Variants of a minibinder against a Pandoraea DUF6966 domain-containing protein

Target sequence: MGPKTQELVEVLTKLADLLKTNGGQHWRAWLLRAKARLENADYSGIEYLLQAYGGMGSFNDFVAAQSAIDGQPTGKPGYVELNDEIDGLRTKAWELATDVKRNHEVQRT

Starting binder sequence (81 residues): NLVSEEELQRIFKILEEAVDMEGKEYMEKEIEARRVIKEIVESKPPELRGEVEVILLTALAIRLAKLKPERLAREAREGGQ

Predicted starting complex, target first:
Amino acid sequence: MGPKTQELVEVLTKLADLLKTNGGQHWRAWLLRAKARLENADYSGIEYLLQAYGGMGSFNDFVAAQSAIDGQPTGKPGYVELNDEIDGLRTKAWELATDVKRNHEVQRT
Amino acid sequence: NLVSEEELQRIFKILEEAVDMEGKEYMEKEIEARRVIKEIVESKPPELRGEVEVILLTALAIRLAKLKPERLAREAREGGQ
């Protein structure tokens, strides 16, 4: 497994850990499925991960610690910092996956 | 009021600009919106930041819920697809 793919696996692990809150299980399962493919040297894990990065309603909209009722506030201070950390790791995962994809496409030519 | 209408409109304008975006473009707009939220929270006295955060995150969630159904309904009418 290349250095960027290893770094991506590490980022996905940290991100999945942050998604253990209410509402996070759908995307956590997605990330862990992508991670499992990458750990098995399966390039399809890159494409599968990137499918989560869409428009409204996609992984890009995920907000940690929302209540089980849509739109209800969490009430806890510090969720902005948690969601900032999630945003950082989410972006880093996208950058790494895109880099791996670009390198994969170049090698095929 | 703990959060002004002008502060809310900063966030809502970003989401309205992003309503038809996907992928990287949408990701960047969401990050921008959350950066604005963090800036607003940090501009408040420390004792108020928790409540301001709740107000802003709630407003974000309500606005996203409104924009997504409007987008999907428009797509259905325009194409049958």
């Amino acid at each position: 497994m290349g250095p960027k793919t290893q770094e991506l696996v590490e980022v996905l692990t940290k991100l999945a850990d942050l998604l253990k809150t209410n509402g996070g299980q759908h995307w956590r399962a997605w990330l862990l499925r992508a991670k499992a493919r990458l750990e098995n040297a399966d390039y399809s894990g890159i494409e599968y991960l990137l499918q989560a990065y869409g428009g409204m309603g996609s992984f890009n909209d995920f907000v940690a610690a929302q209540s089980a009722i849509d739109g209800q506030p969490t009430g806890k201070p510090g969720y902005v910092e948690l969601n900032d950390e999630i945003d950082g790791l989410r972006t880093k995962a996208w950058e790494l996956a895109t880099d791996v994809k670009r390198n994969h496409e170049v090698q095929r030519t | 009021n703990l959060v002004s209408e002008e502060e809310l409109q900063r966030i809502f304008k970003i989401l309205e600009e992003a309503v038809d975006m996907e992928g990287k473009e949408y990701m960047e707009k969401e990050i921008e919106a959350r950066r604005v939220i963090k800036e607003i929270v940090e501009s408040k006295p420390p004792e108020l930041r928790g409540e301001v955060e709740v107000i802003l995150l709630t407003a974000l969630a309500i606005r996203l819920a409104k924009l997504k159904p409007e987008r999907l309904a428009r797509e259905a009418r325009e194409g049958g697809q």

The site on the target, a DUF6966 domain-containing protein from Pandoraea, comprises a glycine-rich loop around M56, the stretch from N60 to Q66, and a loop leading into a helical surface that runs from Y79 to W94. The binder meets it mainly with its second and third helices. All structures and binding outcomes described here are computational predictions, and none comes from an assay. Below, target residues are labelled as such, and all others belong to the binder. Each trial is compared with the parent, the best design up to that point.

1. Y26A truncates a helix 2 tyrosine that lies against target G55, M56, N60 and D61 and hydrogen-bonds to the last of these. In silico, affinity declines steeply relative to the parent, and the mutation is dropped. The variant cannot be placed on the target with confidence. The likely cause is that alanine supplies neither the broad ring surface nor the hydrogen bond.

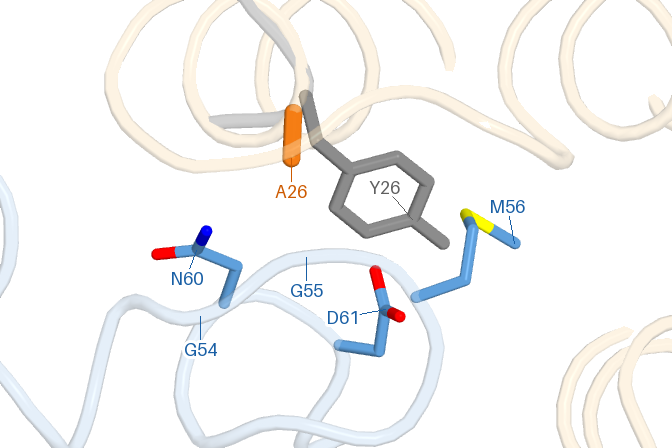
Y26A beside target G54, G55, M56, N60 and D61, with the old side chain in gray, the new one in orange and target residues in blue. Dashes in these pictures mark polar contacts in a single prediction; the discussion ignores those that don't recur across predictions.

2. L15Q replaces a helix 1 leucine that only grazes target M56. What the mutation does, in essence, is leave predicted binding as it was, and it is not kept. Q15 makes no stable target contact, and R34 loses its packing against target V63. The leucine probably contributes little to the interface.

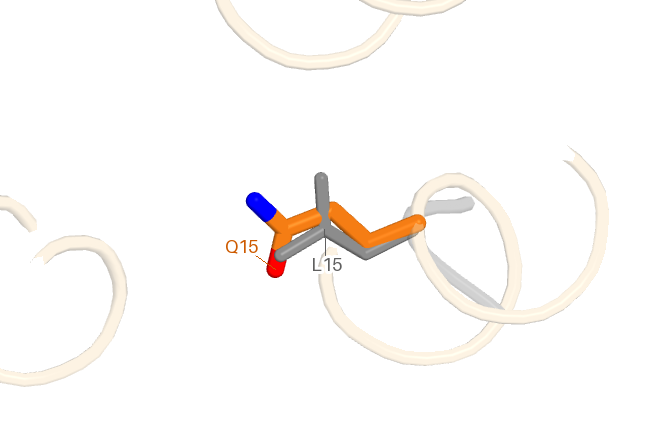
L15Q, with no target residue near enough to be drawn.

3. Q9E puts a negative charge at a helix 1 position that has no persistent target contact. Modelled binding remains comparable, and the parent stands. E9 is likewise out of contact, which presumably explains why the charge is tolerated.

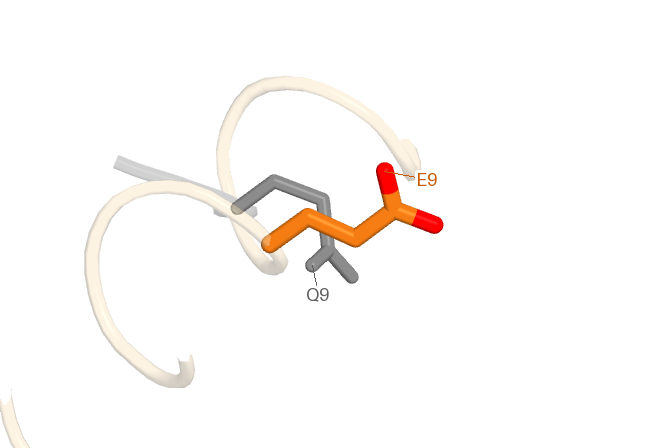
Q9E, with no target residue within drawing range.

4. E53F replaces a helix 3 glutamate that hydrogen-bonds to the backbone of target G78, Y79 and V80, rests against the latter two, and lies near the like charge of target E81. The mutation can be regarded as neutral for predicted binding and is not retained. The binder shifts, F53 contacts target Y79, V80 and N83, and R34 leaves target V63. Ring packing and relief of repulsion may offset the lost hydrogen bonds.

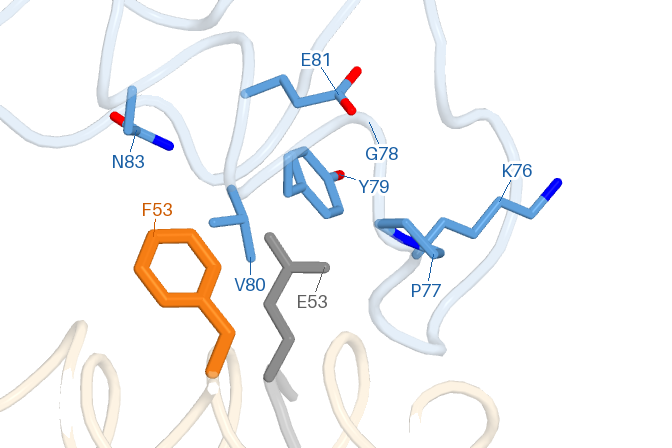
E53F with target K76 through E81 and N83.

5. M27F and E53W are introduced together. M27, in helix 2, contacts target Y53, N60 and W94, while E53 holds the backbone of target G78 to V80. One would expect this variant to bind more weakly than the parent, which stays in place. No reliable binding geometry emerges. Either ring could crowd its site, but the two effects cannot be separated.

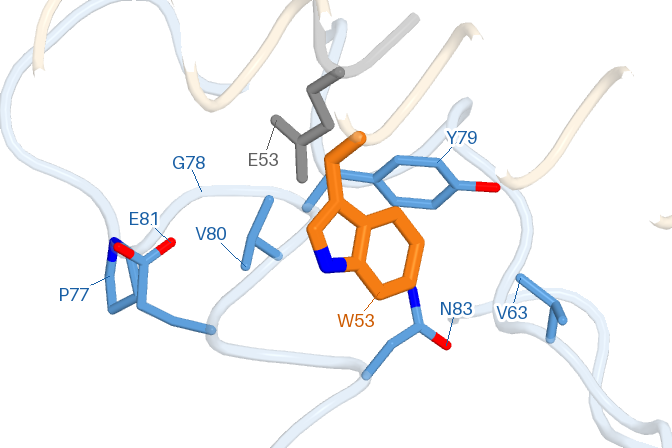
E53W with target V63, P77 through E81 and N83.

6. K38R alters a helix 2 lysine that touches target V80 and forms a salt bridge with target D84. Introduced into the parent, it produces no net change in computed binding and is not carried forward. R38 keeps both interactions and adds packing against target D84. Either positive side chain appears able to serve this acidic partner.

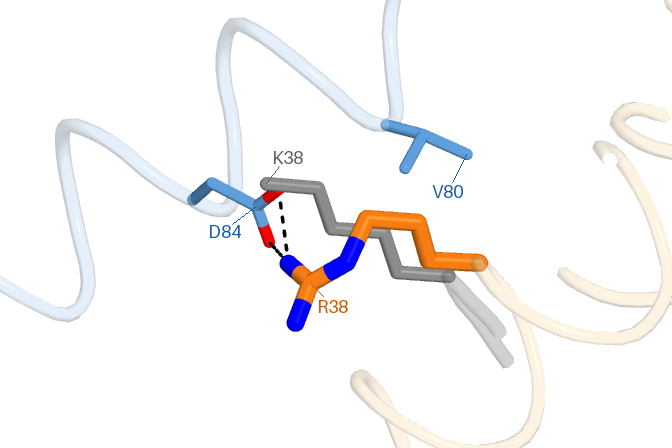
K38R with target V80 and D84.

7. K24Y replaces a helix 2 lysine that leans on target W94. In silico, affinity declines relative to the parent, and K24 is retained. The variant's placement is too uncertain for contacts to explain the loss. Possibly a flexible chain fits along the tryptophan where a rigid ring does not.

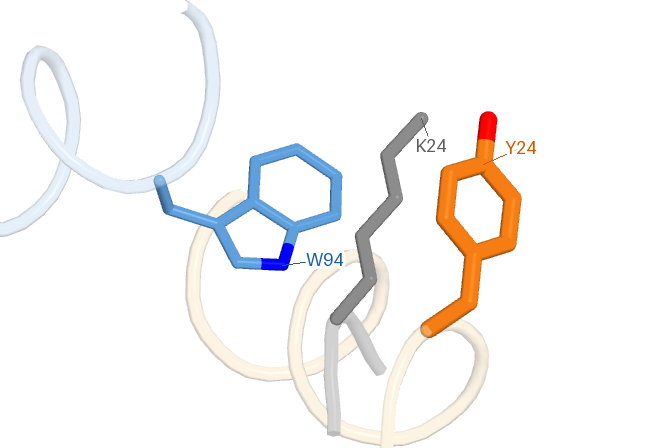
K24Y with target W94.

8. G50H and E53I both alter helix 3, where G50 brushes target P77 and E53 bonds to the backbone of target G78 to V80. What the pair does is reduce predicted binding, so neither is kept. The model yields no dependable complex. Isoleucine cannot make the glutamate's hydrogen bonds, but neither can the tolerated phenylalanine of trial 4. The branched shape of I53 or the added bulk of H50 may therefore matter.

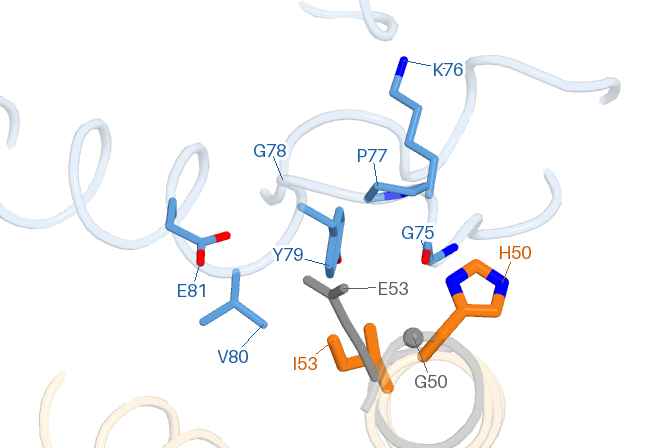
E53I and G50H with target G75 through E81.

9. E53D shortens the same backbone-binding glutamate, and K68A truncates a helix 3 lysine that touches target G57. Predicted binding remains comparable, and the parent is unchanged. D53 keeps only the contact with target V80, while A68 meets target M56. K38 gains packing against target D84, and R34 is no longer near the like charge of target R90. These small gains may balance the missing hydrogen bonds.

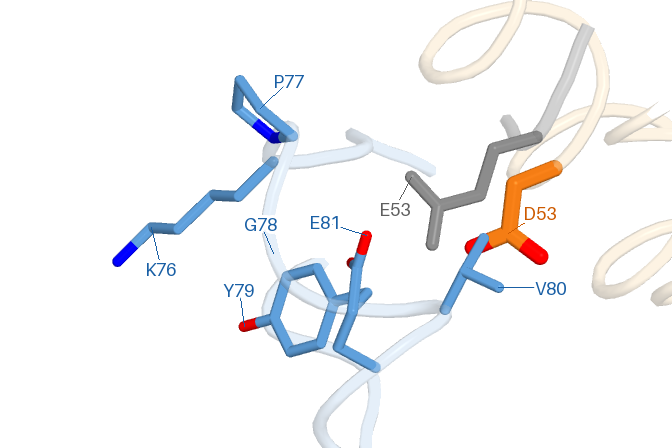
E53D with target K76 through E81.

10. A61K and K68L change two helix 3 residues, an alanine in marginal contact with target Q66 and the lysine against target G57. The pair can be regarded as a large upgrade to predicted binding, and the variant becomes the parent. K61 lies against target V63 and A65, L68 covers target M56 and G57, and L60 gains contact with target V63. Both new side chains plausibly add nonpolar packing, lysine through its hydrocarbon stem, although neither is tested alone.

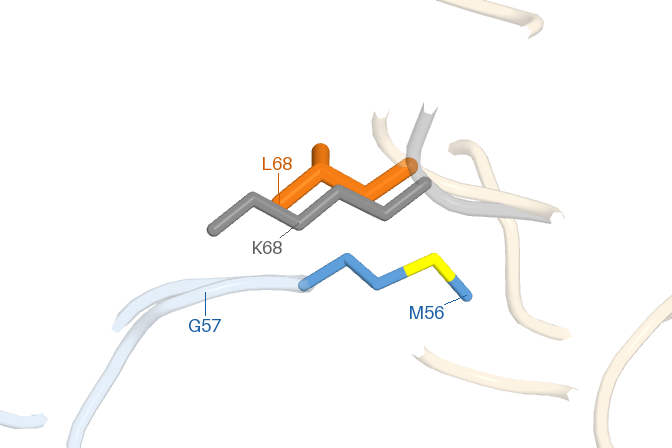
K68L with target M56 and G57.

11. E30M replaces a helix 2 glutamate that sits near another negative charge, target D61. One would expect the variant to bind much more tightly than the parent, and the mutation is carried forward. M30 settles against target N60, and R34 gains a hydrogen bond to that residue's backbone. Meanwhile, L60 loosens from target V63, and E42 comes near the like charge of target E81. The gain probably comes from exchanging a repelled carboxylate for a flexible, uncharged side chain that can pack.

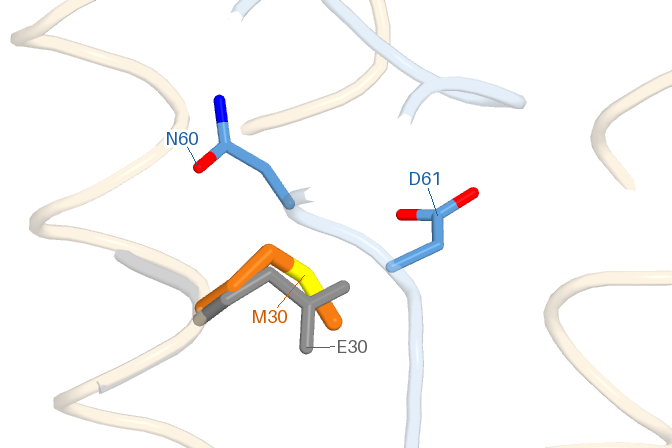
E30M with target N60 and D61.

12. Y26I puts a branched aliphatic residue in place of the tyrosine that spans target G55, M56, N60 and D61. Introduced into the parent, it produces a large loss in computed binding and is discarded. I26 still reaches target G55, M56 and N60 but neither touches nor hydrogen-bonds to target D61. Despite some new contacts elsewhere, M27 loses target T91, and R34 loses its bond to target N60 and its packing against target D87. Together with Y26A, this suggests that hydrophobicity cannot stand in for the tyrosine's reach and hydroxyl group.

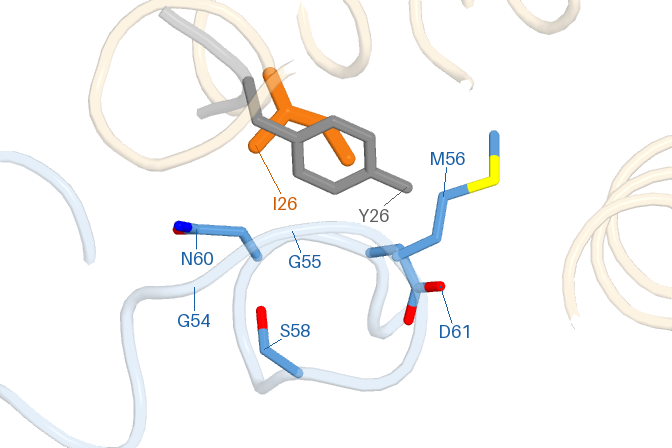
Y26I with target G54, G55, M56, S58, N60 and D61.

13. E22H changes a residue in the loop between helices 1 and 2 that, in this parent, only skims target G54 and G55. In silico, affinity is on par with the parent, which is retained. H22 makes the same glancing contact, probably too slight for the ring to matter.

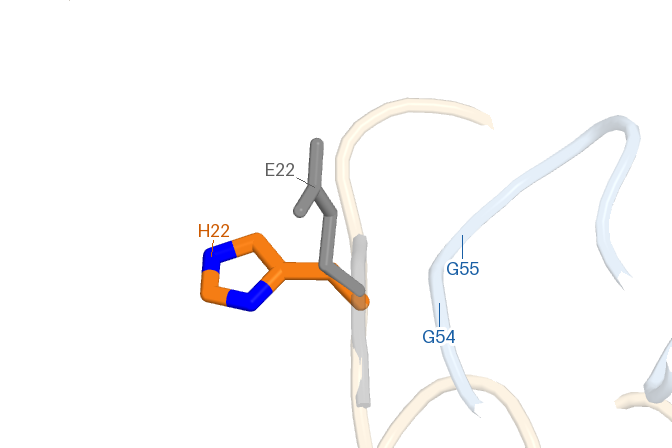
E22H with target G54 and G55.

14. E22K reverses the charge at the same position, at the margin of target G54 and G55. Its effect is essentially to leave predicted binding as it was, and E22 stays. K22 engages the glycines just as lightly. Since acid, histidine and base fare alike, this position seems insensitive to charge.

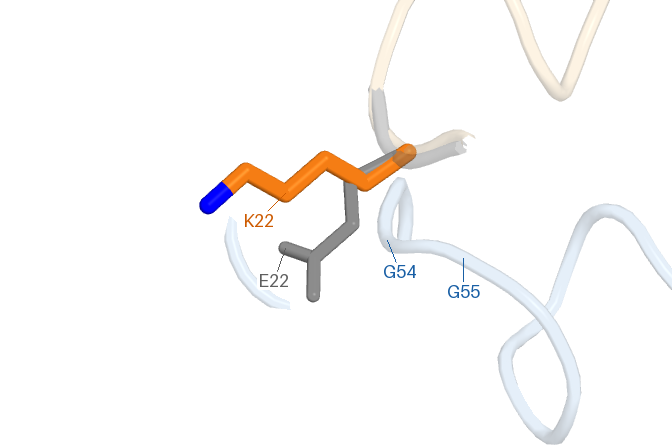
E22K with target G54 and G55.

15. L60F enlarges a helix 3 leucine that scarcely reaches target V63. Modelled binding improves, and the variant becomes the parent. F60 now rests against target V63. The larger ring probably closes a gap beside this nonpolar side chain.

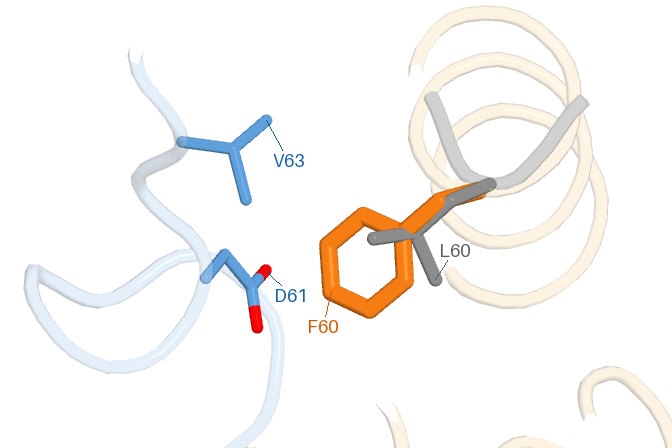
L60F with target D61 and V63.

16. V41K and L68M replace a helix 2 valine against target V80 and the helix 3 leucine against target M56. The pair can be regarded as neutral for predicted binding and is not adopted. Both contacts persist, and K41 forms a salt bridge with target E81, whose charge E42 no longer approaches. Elsewhere, L57 trades target V63 for target Y79 and V80, M30 gains target D61, and L64 loses target M56. The salt bridge may be worth little in competition with water, or the packing changes may cancel it.

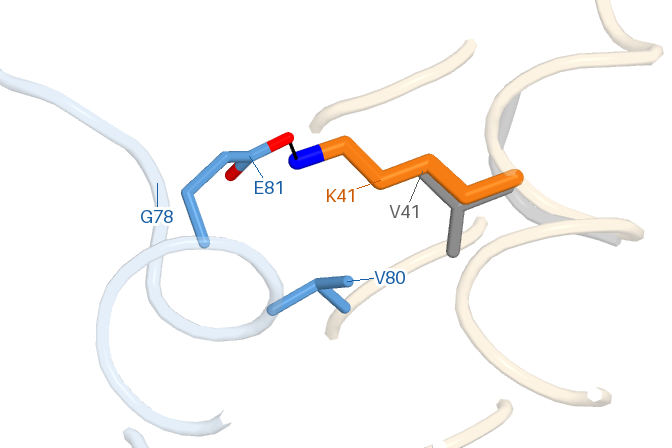
V41K with target G78, V80 and E81.

The best design overall is that of trial 15, which carries E30M, L60F, A61K and K68L. It is predicted to bind far better than the starting design, and its interface is modelled with confidence.

Final binder sequence: NLVSEEELQRIFKILEEAVDMEGKEYMEKMIEARRVIKEIVESKPPELRGEVEVILLTAFKIRLAKLLPERLAREAREGGQ

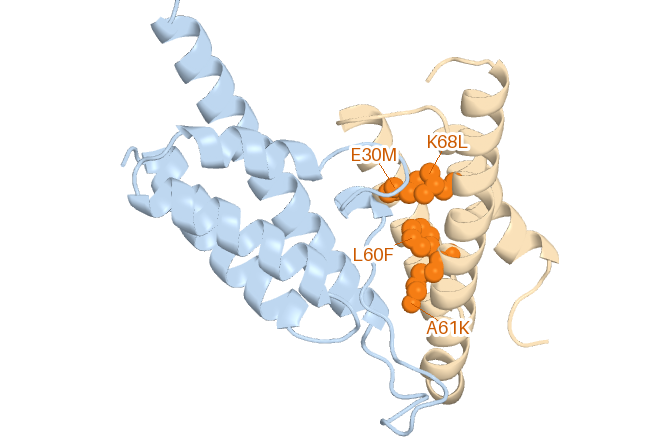
The whole final complex, with the target in pale blue, the binder in pale orange and side chains that differ from the start as orange spheres.

The predictions favor an interface centred on target M56 through V63. They call for tyrosine at binder position 26, bonded to target D61, with uncharged methionine at 30 against target N60 and phenylalanine at 60 against target V63. Lysine at 61 and leucine at 68, supported only as a pair, extend the packing over target V63 and M56. On the flanks, the favored design keeps flexible K24 and M27 against target W94, and either lysine or arginine at 38 suits target D84. Positions 9, 15 and 22 tolerate the substitutions tried, and the hydrogen bonds from E53 to the target backbone appear replaceable. The predictions disfavor alanine or isoleucine at 26, glutamate at 30, tyrosine at 24, and the combinations M27F with E53W and G50H with E53I.